# Antibody substitutions against the KH-like domain of GTPase Der

Target, the KH-like domain of Psychrobacter sp. GTPase Der: FKVSTNRLTQILEDAVAANPPPMSGGRRIKLRYAHLGGHNPPIIVIHGNQTGSLPKSYQRYLENEFRKVFNLEGTPLKVEFKLNT

Starting antibody Fv: VH: DVQLQESGPSLVKPSQTLSLTCSVTGDVDRVDSWSWIRKFPGNRLEYMGYVDNEGEIGYNPSLKSRISITRDTSKNQYYLDLNSVTTEDTATYYCANNGMKYWGQGTLVTVSA VL: DIVLTQSPATLSVTPGNSVSLSCRASQSVKNNLHWYQQKSHESPRLLIKFTSDSMSGIPSRFSGSGSGTDFTLSINSVETEDFGMYFCQQGNGQPVTFGGGTKLEIK

The two are predicted to dock like this:
Amino acid sequence: FKVSTNRLTQILEDAVAANPPPMSGGRRIKLRYAHLGGHNPPIIVIHGNQTGSLPKSYQRYLENEFRKVFNLEGTPLKVEFKLNT
Amino acid sequence: DVQLQESGPSLVKPSQTLSLTCSVTGDVDRVDSWSWIRKFPGNRLEYMGYVDNEGEIGYNPSLKSRISITRDTSKNQYYLDLNSVTTEDTATYYCANNGMKYWGQGTLVTVSA
Amino acid sequence: DIVLTQSPATLSVTPGNSVSLSCRASQSVKNNLHWYQQKSHESPRLLIKFTSDSMSGIPSRFSGSGSGTDFTLSINSVETEDFGMYFCQQGNGQPVTFGGGTKLEIK
């Protein structure tokens, strides 16, 4: 499983445009970019602000968006989140 | 884990500025914004405002003319200044991250002549 | 400001029984409603974020539900360590606001 950071980030941007993340503490959660973080299973790492505040439902939404694009339905795929620092 | 600790005076006279410090230790890279919350006698909680790592601030409009929240990221310290206090500002003051998962222990500030 | 009204103000319960705490918002907060516990002489503890997401380390007897303007915190089989204050908080609109609290006390 190989994919560029640019492609992963474009998929993220499309997913966010279709369904923006919620507010946290009265502020918008921003997701900035995505890259590969591992294999077996594929791990997609997403960077942004306030990522520790995301609801589980939004995390599942993003997992499903990546799974759809790569035709991995029923296959494990993990998404991890990090803060921009 | 992230630990937050409030410090500052416990007694402030009316018309003075209440100044508090929040010191953050532990896994500080897990947090990118900090807020102040206060609890009045009678268990009423009020969100006061926040500051983030990029210097963005947001204040509760009820406090906007009197409040300042600032940061020194090199010390992992965040500051609250509340000007022109009255006895109605007597409360327990907490610092927290802006998602309010991590809280300090709280510090009681009494405003009295 | 978005007003959160918690009811009842005080809830007396015998340990082992189950309770539900109500939080009603003056306008929709979507699912952006969070629950805190505060025991005497302690800081607030985040129990549940975004209506139903339990925080790590929170006993499974705590659960949250609701949407829009009506929200519930449920505690199944209340234990003695559960007594204290419970607050709801919305983060959907500025400013962030809290409910007035429900005191859970031993019957």

The site centres on a target loop running from Pro22 to Arg27 and a stretch from Gly48 to Lys56, with Lys30, Leu83 and Asn84 nearby. Antibody residues are marked heavy or light, and unmarked residues are the target's. Numbering is sequential along each chain.

All structures and binding outcomes here are computed, not measured. Each variant is built on and compared with the incumbent, the best design so far.

## Heavy Asp52Glu and light Asn92Asp

Q: Is this pair predicted to harm or help the complex?

A: Neither; it is roughly neutral, and the starting design stays. In CDR-H2, heavy Glu52 packs against Arg27 and forms a salt bridge with it, just as the shorter aspartate does. Light position 92, in CDR-L3, only grazes Met23 either way. A backbone hydrogen bond between light Gly91 and Gly26 disappears.

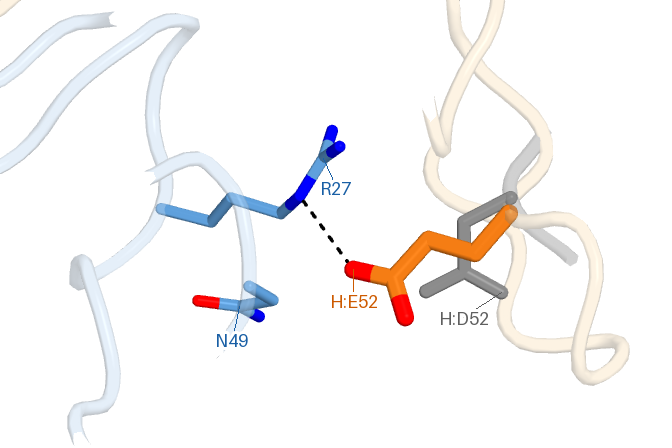
Heavy Asp52Glu near Arg27 and Asn49, with the old side chain gray, the new one orange and target residues blue. Each close-up shows one of several predicted models, with close polar atoms joined by dashes; only those that persist from model to model count as bonds in the text.

## Heavy Asn98Tyr and light Ser54Ile

Q: Would these be a modelled gain or loss for binding?

A: A large loss. In the incumbent, heavy Asn98 of CDR-H3 hydrogen-bonds to the Gly25 backbone, while light Ser54 of CDR-L2 brushes Lys56. The variant has no reliable pose. A tyrosine ring may crowd the target loop, but the isoleucine could also be responsible.

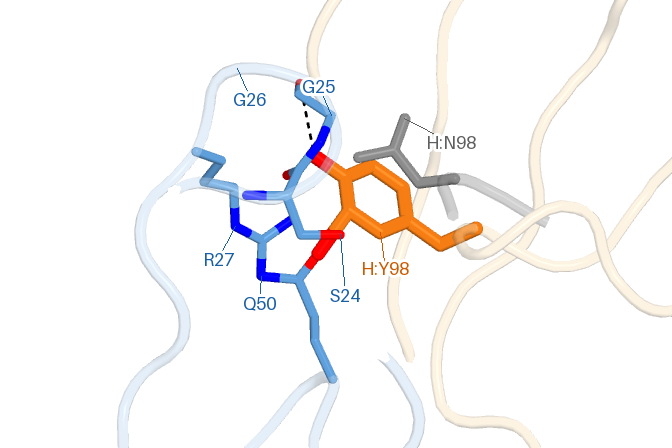
Heavy Asn98Tyr beside Ser24, Gly25, Gly26, Arg27 and Gln50.

## Light Asn32Met and light Gln94Thr

Q: Can these be expected to benefit engagement of the target?

A: No, they are predicted to be detrimental. Light Asn32 of CDR-L1 hydrogen-bonds to the Met23 backbone, and light Gln94 of CDR-L3 to that of Gly26. The variant cannot be placed with confidence. Methionine lacks the amide and threonine is shorter than glutamine, so both holds on the loop may suffer.

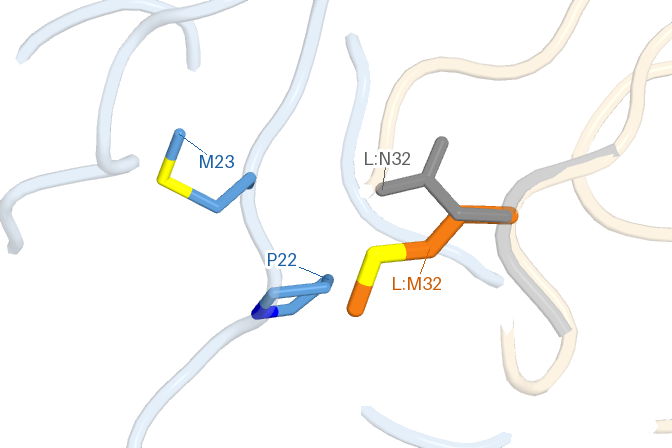
Light Asn32Met near Pro22 and Met23.

## Heavy Gly99Phe and light Lys49Tyr

Q: Is this variant likely to gain or lose affinity?

A: It is predicted to lose a great deal. Heavy Gly99 lightly touches Ser24 and Ser53, and framework residue light Lys49 hydrogen-bonds to the backbones of Gly52 and Leu54. No dependable pose emerges. Phenylalanine may not fit, and tyrosine may replace lysine's flexible amine poorly.

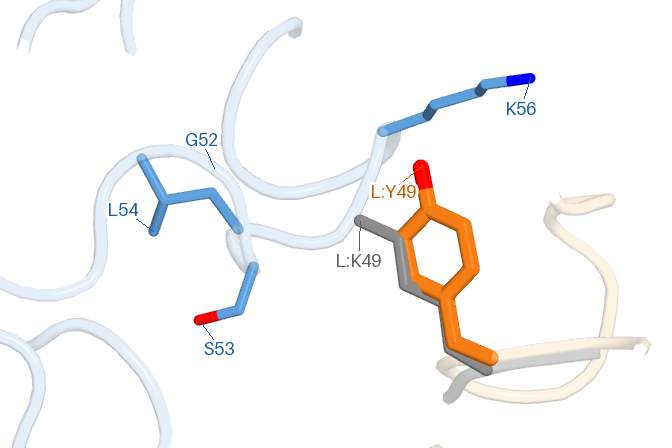
Light Lys49Tyr beside Gly52, Ser53, Leu54 and Lys56.

## Heavy Asp32Thr and light Ser54Trp

Q: What is the computed effect on binding?

A: Strongly negative. Heavy Asp32, in CDR-H1, rests against Asn49 and Leu83 and hydrogen-bonds to the Gln50 backbone. Threonine may fail to make that bond, while tryptophan adds bulk near Lys56. The variant's pose is too uncertain to tell which matters.

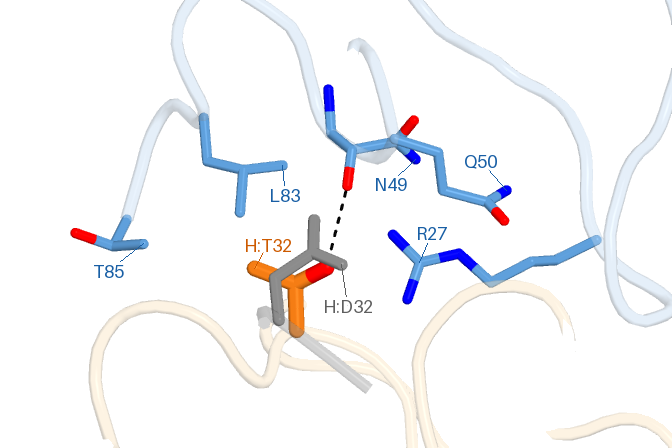
Heavy Asp32Thr near Asn49, Gln50 and Leu83.

## Heavy Tyr50Gly and heavy Asp52Glu

Q: Does the prediction make this pair harmful or helpful?

A: Helpful, and it becomes the incumbent. Glycine gives up nearly all of heavy Tyr50's packing on Arg27. Heavy Glu52 keeps the Arg27 salt bridge and adds a hydrogen bond to Asn49, while heavy Glu56 now packs on Arg27 and pairs with Lys30. Light Gln94 shifts its packing from Gly26 to Met23, and light Gly91 loses its bond to Gly26.

Heavy Asp52Glu brought no gain in its earlier pairing, so removing the ring may let the acidic side chains settle around the target's basic ones.

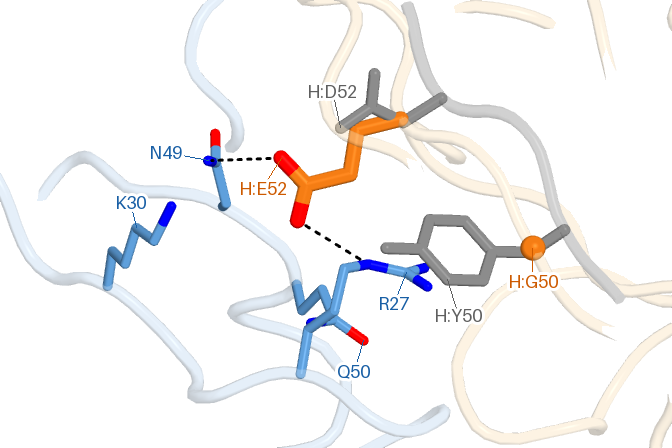
Heavy Tyr50Gly and Asp52Glu with Arg27, Lys30, Asn49 and Gln50.

## Heavy Lys101Gly and light Asn92Asp

Q: Are these a predicted gain or loss for binding?

A: A gain, and both are carried forward. Heavy position 101 makes no lasting target contact before or after, and light position 92 still only skims Met23. Heavy Asn98 gains packing on Gly25. These contacts explain little. Both substitutions make the antibody more negative, which might suit a site bearing Arg27, Lys30 and Lys56.

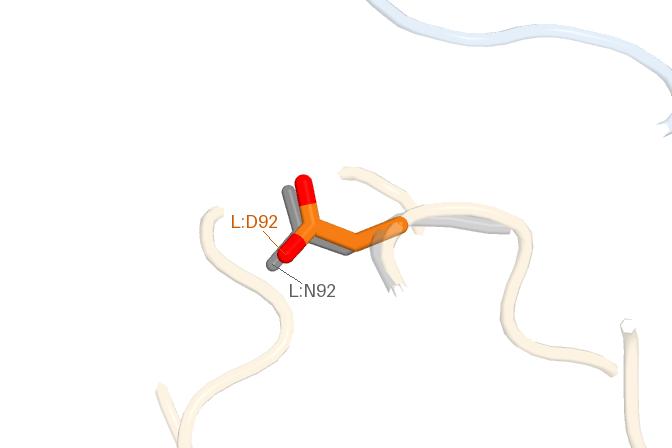
Light Asn92Asp, with no target residue close enough to be drawn.

## Heavy Asp29Phe and heavy Asp32Asn

Q: Do these benefit modelled engagement of the target?

A: No, they are very detrimental. Heavy position 29 stays in marginal contact with Leu83. Heavy Asn32 still packs on Leu83 but loses Asn49 and the Gln50 backbone bond. A new hydrogen bond from heavy Glu54 to Asn84 does not compensate. Asparagine is close to aspartate in shape, so charge may matter, although the pair removes two acids at once.

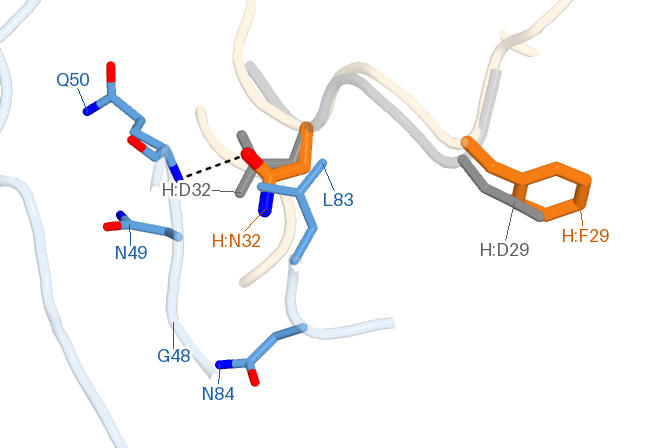
Heavy Asp29Phe and Asp32Asn near Asn49, Gln50, Leu83 and Asn84.

## Heavy Asn98Leu and light Asp53Glu

Q: Is affinity expected to rise or fall?

A: It is expected to rise, making this the new incumbent. Heavy Leu98 keeps asparagine's packing on Gly25 but leaves Gln50. In CDR-L2, light Glu53 packs on Lys56 and bonds to its backbone, as aspartate does.

The new contacts lie elsewhere: heavy Asp32 packs on Gln50, heavy Glu52 hydrogen-bonds to it, and heavy Ser33 bonds to Arg27. Light Lys49 loses its bond to Gly52. Leucine may free Gln50 for other partners, but neither substitution is tested alone.

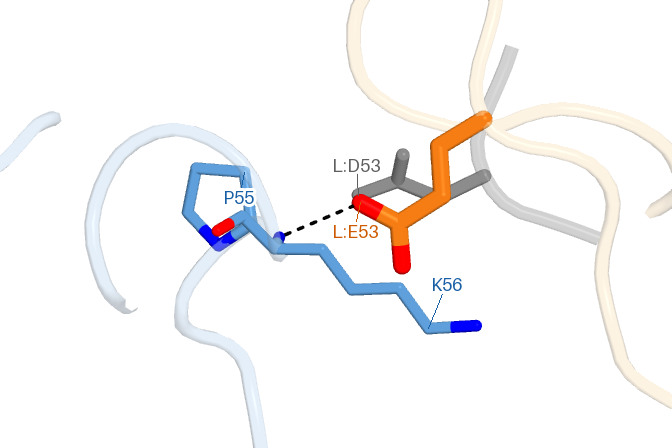
Light Asp53Glu beside Pro55 and Lys56.

## Heavy Asp32Arg and light Asp92Val

Q: What effect on binding is predicted?

A: A strongly negative one, with no trustworthy pose. A long, positive arginine replaces the short acid bonded to the Gln50 backbone, and valine removes another acid at the fringe of Met23. Bulk and a more positive antibody are both plausible causes.

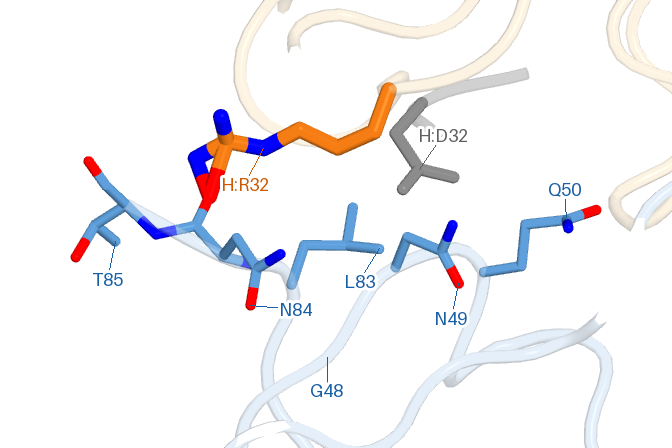
Heavy Asp32Arg near Asn49, Gln50 and Leu83.

## Heavy Asp29Tyr and heavy Asp32Ala

Q: Do these harm or help the modelled complex?

A: They harm it greatly. Heavy Tyr29, like the aspartate, hardly meets Leu83. Heavy Ala32 keeps Leu83 but loses Asn49 and Gln50. Heavy Asn53 takes up packing on Asn49 and the Gln50 backbone bond, yet heavy Ser33 loses its bond to Arg27. Heavy Glu52 loses its salt bridge and merely packs on Gln50. The disruption seems to spread through the polar network.

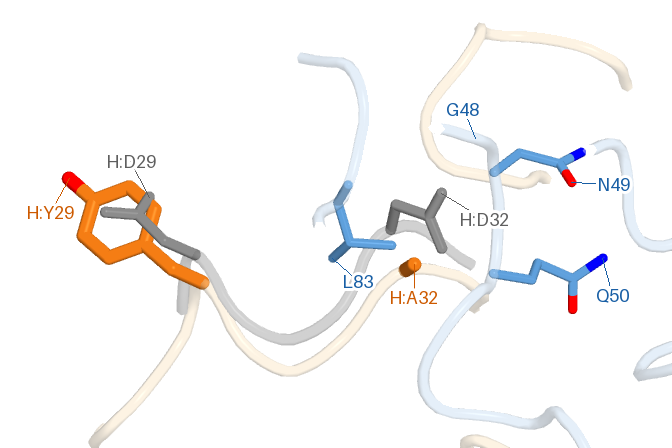
Heavy Asp29Tyr and Asp32Ala near Gly48, Asn49, Gln50 and Leu83.

## Heavy Asp32Phe and light Glu53Gln

Q: Would binding be expected to gain or lose?

A: It is predicted to lose heavily, and the pose is unresolved. Phenylalanine cannot reproduce heavy Asp32's side-chain hydrogen bonding. Glutamine keeps the length of light Glu53 but removes its charge beside Lys56. Either could contribute.

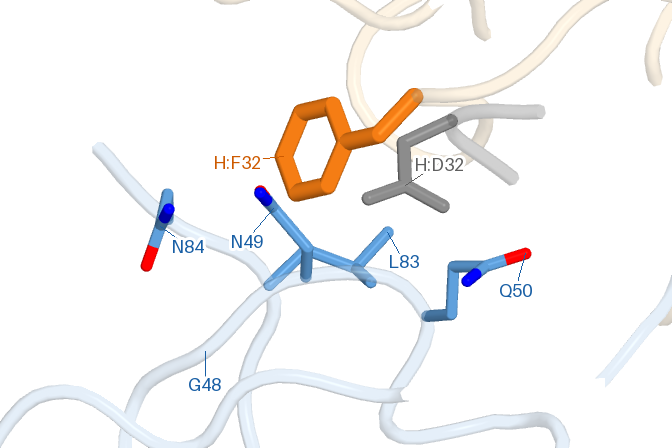
Heavy Asp32Phe near Asn49, Gln50, Leu83 and Asn84.

## Heavy Asp32Ile and heavy Glu52Trp

Q: Can this pair be regarded as beneficial for predicted binding?

A: No, it is highly detrimental. In the incumbent, both acids hydrogen-bond to Gln50, and heavy Glu52 also engages Asn49 and Arg27. The variant yields no convincing pose. Two hydrophobic side chains probably suit this polar patch poorly, and neither can form the salt bridge.

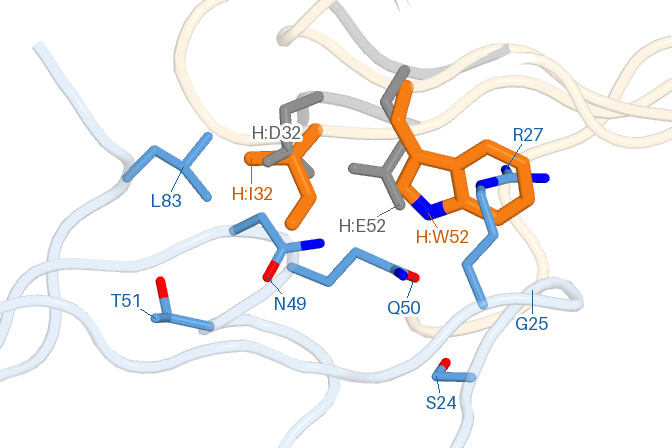
Heavy Asp32Ile and Glu52Trp laid onto the earlier design's pose, near Arg27, Asn49, Gln50 and Leu83.

## Heavy Asp32Tyr and heavy Ser33Asn

Q: Is this variant predicted to gain or lose affinity?

A: To lose it, by a wide margin. Heavy Tyr32 retains only the packing on Asn49. Heavy Asn33 hydrogen-bonds to Gln50 instead of Arg27, and heavy Glu52 loses its bonds to Asn49 and Gln50. The backbones of heavy Gly50 and heavy Glu56 gain bonds to Arg27, and light Glu53 meets Pro55, but these apparently cannot replace the lost contacts.

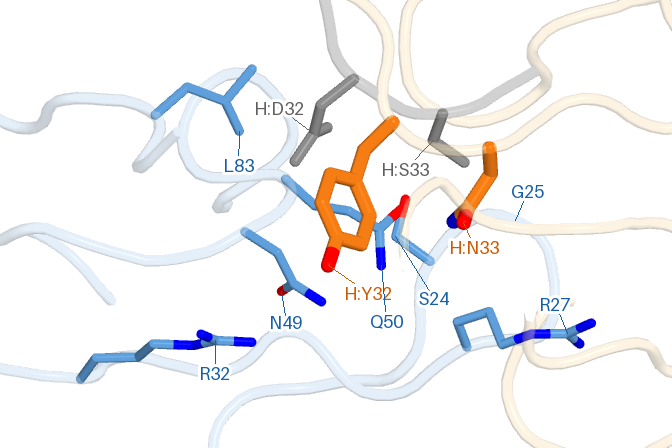
Heavy Asp32Tyr and Ser33Asn near Arg27, Asn49, Gln50 and Leu83.

## Heavy Glu52Asp and light Asn32Ser

Q: How is modelled binding affected?

A: Very negatively. Light Ser32 preserves the Met23 backbone bond, but heavy Asp52 scarcely reaches Arg27, losing the salt bridge and the bonds to Asn49 and Gln50. Heavy Ser33 loses Arg27 and Gln50, and heavy Glu56 stops packing on Arg27. Light Lys49 and light Gly91 gain bonds to the target backbone, to no avail.

Aspartate does bridge to Arg27 in the starting design, so the apparent need for glutamate's reach may depend on the remodelled surroundings.

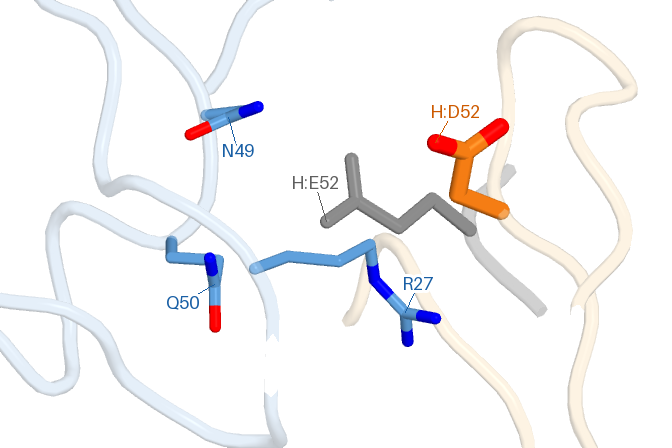
Heavy Glu52Asp near Arg27, Asn49 and Gln50.

## The resulting design

The best design overall carries heavy Tyr50Gly, Asp52Glu, Asn98Leu and Lys101Gly, with light Asp53Glu and Asn92Asp. Its interface is confidently modelled, and it is predicted to bind far better than the start.

Final sequence: VH: DVQLQESGPSLVKPSQTLSLTCSVTGDVDRVDSWSWIRKFPGNRLEYMGGVENEGEIGYNPSLKSRISITRDTSKNQYYLDLNSVTTEDTATYYCANLGMGYWGQGTLVTVSA VL: DIVLTQSPATLSVTPGNSVSLSCRASQSVKNNLHWYQQKSHESPRLLIKFTSESMSGIPSRFSGSGSGTDFTLSINSVETEDFGMYFCQQGDGQPVTFGGGTKLEIK

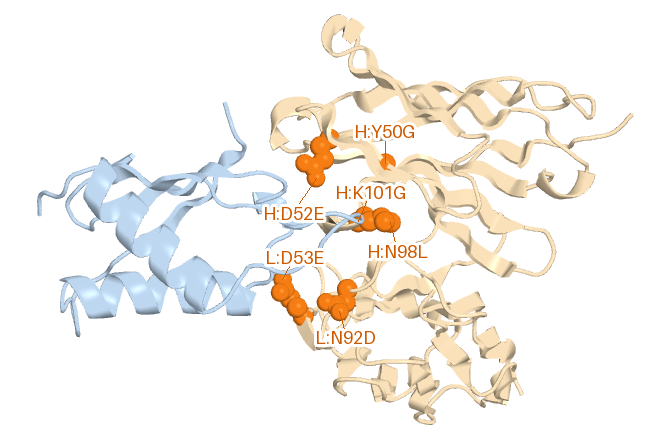
The final complex, with the target pale blue, the binder pale orange and side chains that differ from the start as orange spheres.

## What this target wants from a binder

The predictions favor an acidic, hydrogen-bonding surface around Arg27, Lys30, Asn49 and Gln50. Heavy Glu52 links Arg27 to Asn49 and Gln50, supported by a small heavy Ser33, while heavy Glu56 pairs with Lys30 and glycine at heavy position 50 seems to leave room. Heavy Asp32 holds the Gln50 backbone. Every variant replacing it fares far worse, though always alongside a second substitution.

The favored design also meets the target's backbone with polar side chains: light Asn32 at Met23, light Gln94 at Gly26, heavy Tyr47 at Gly25 and light Glu53 at Lys56. Nonpolar packing comes from heavy Leu98 on Gly25, heavy Met100 on Gly52 and light Phe50 on Pro22 and Pro55.

The predictions argue against removing interface acids, shortening heavy Glu52 in this setting, or adding aromatic bulk at heavy positions 32, 52, 98 and 99. Because all substitutions come in pairs, these single-position preferences remain inferences.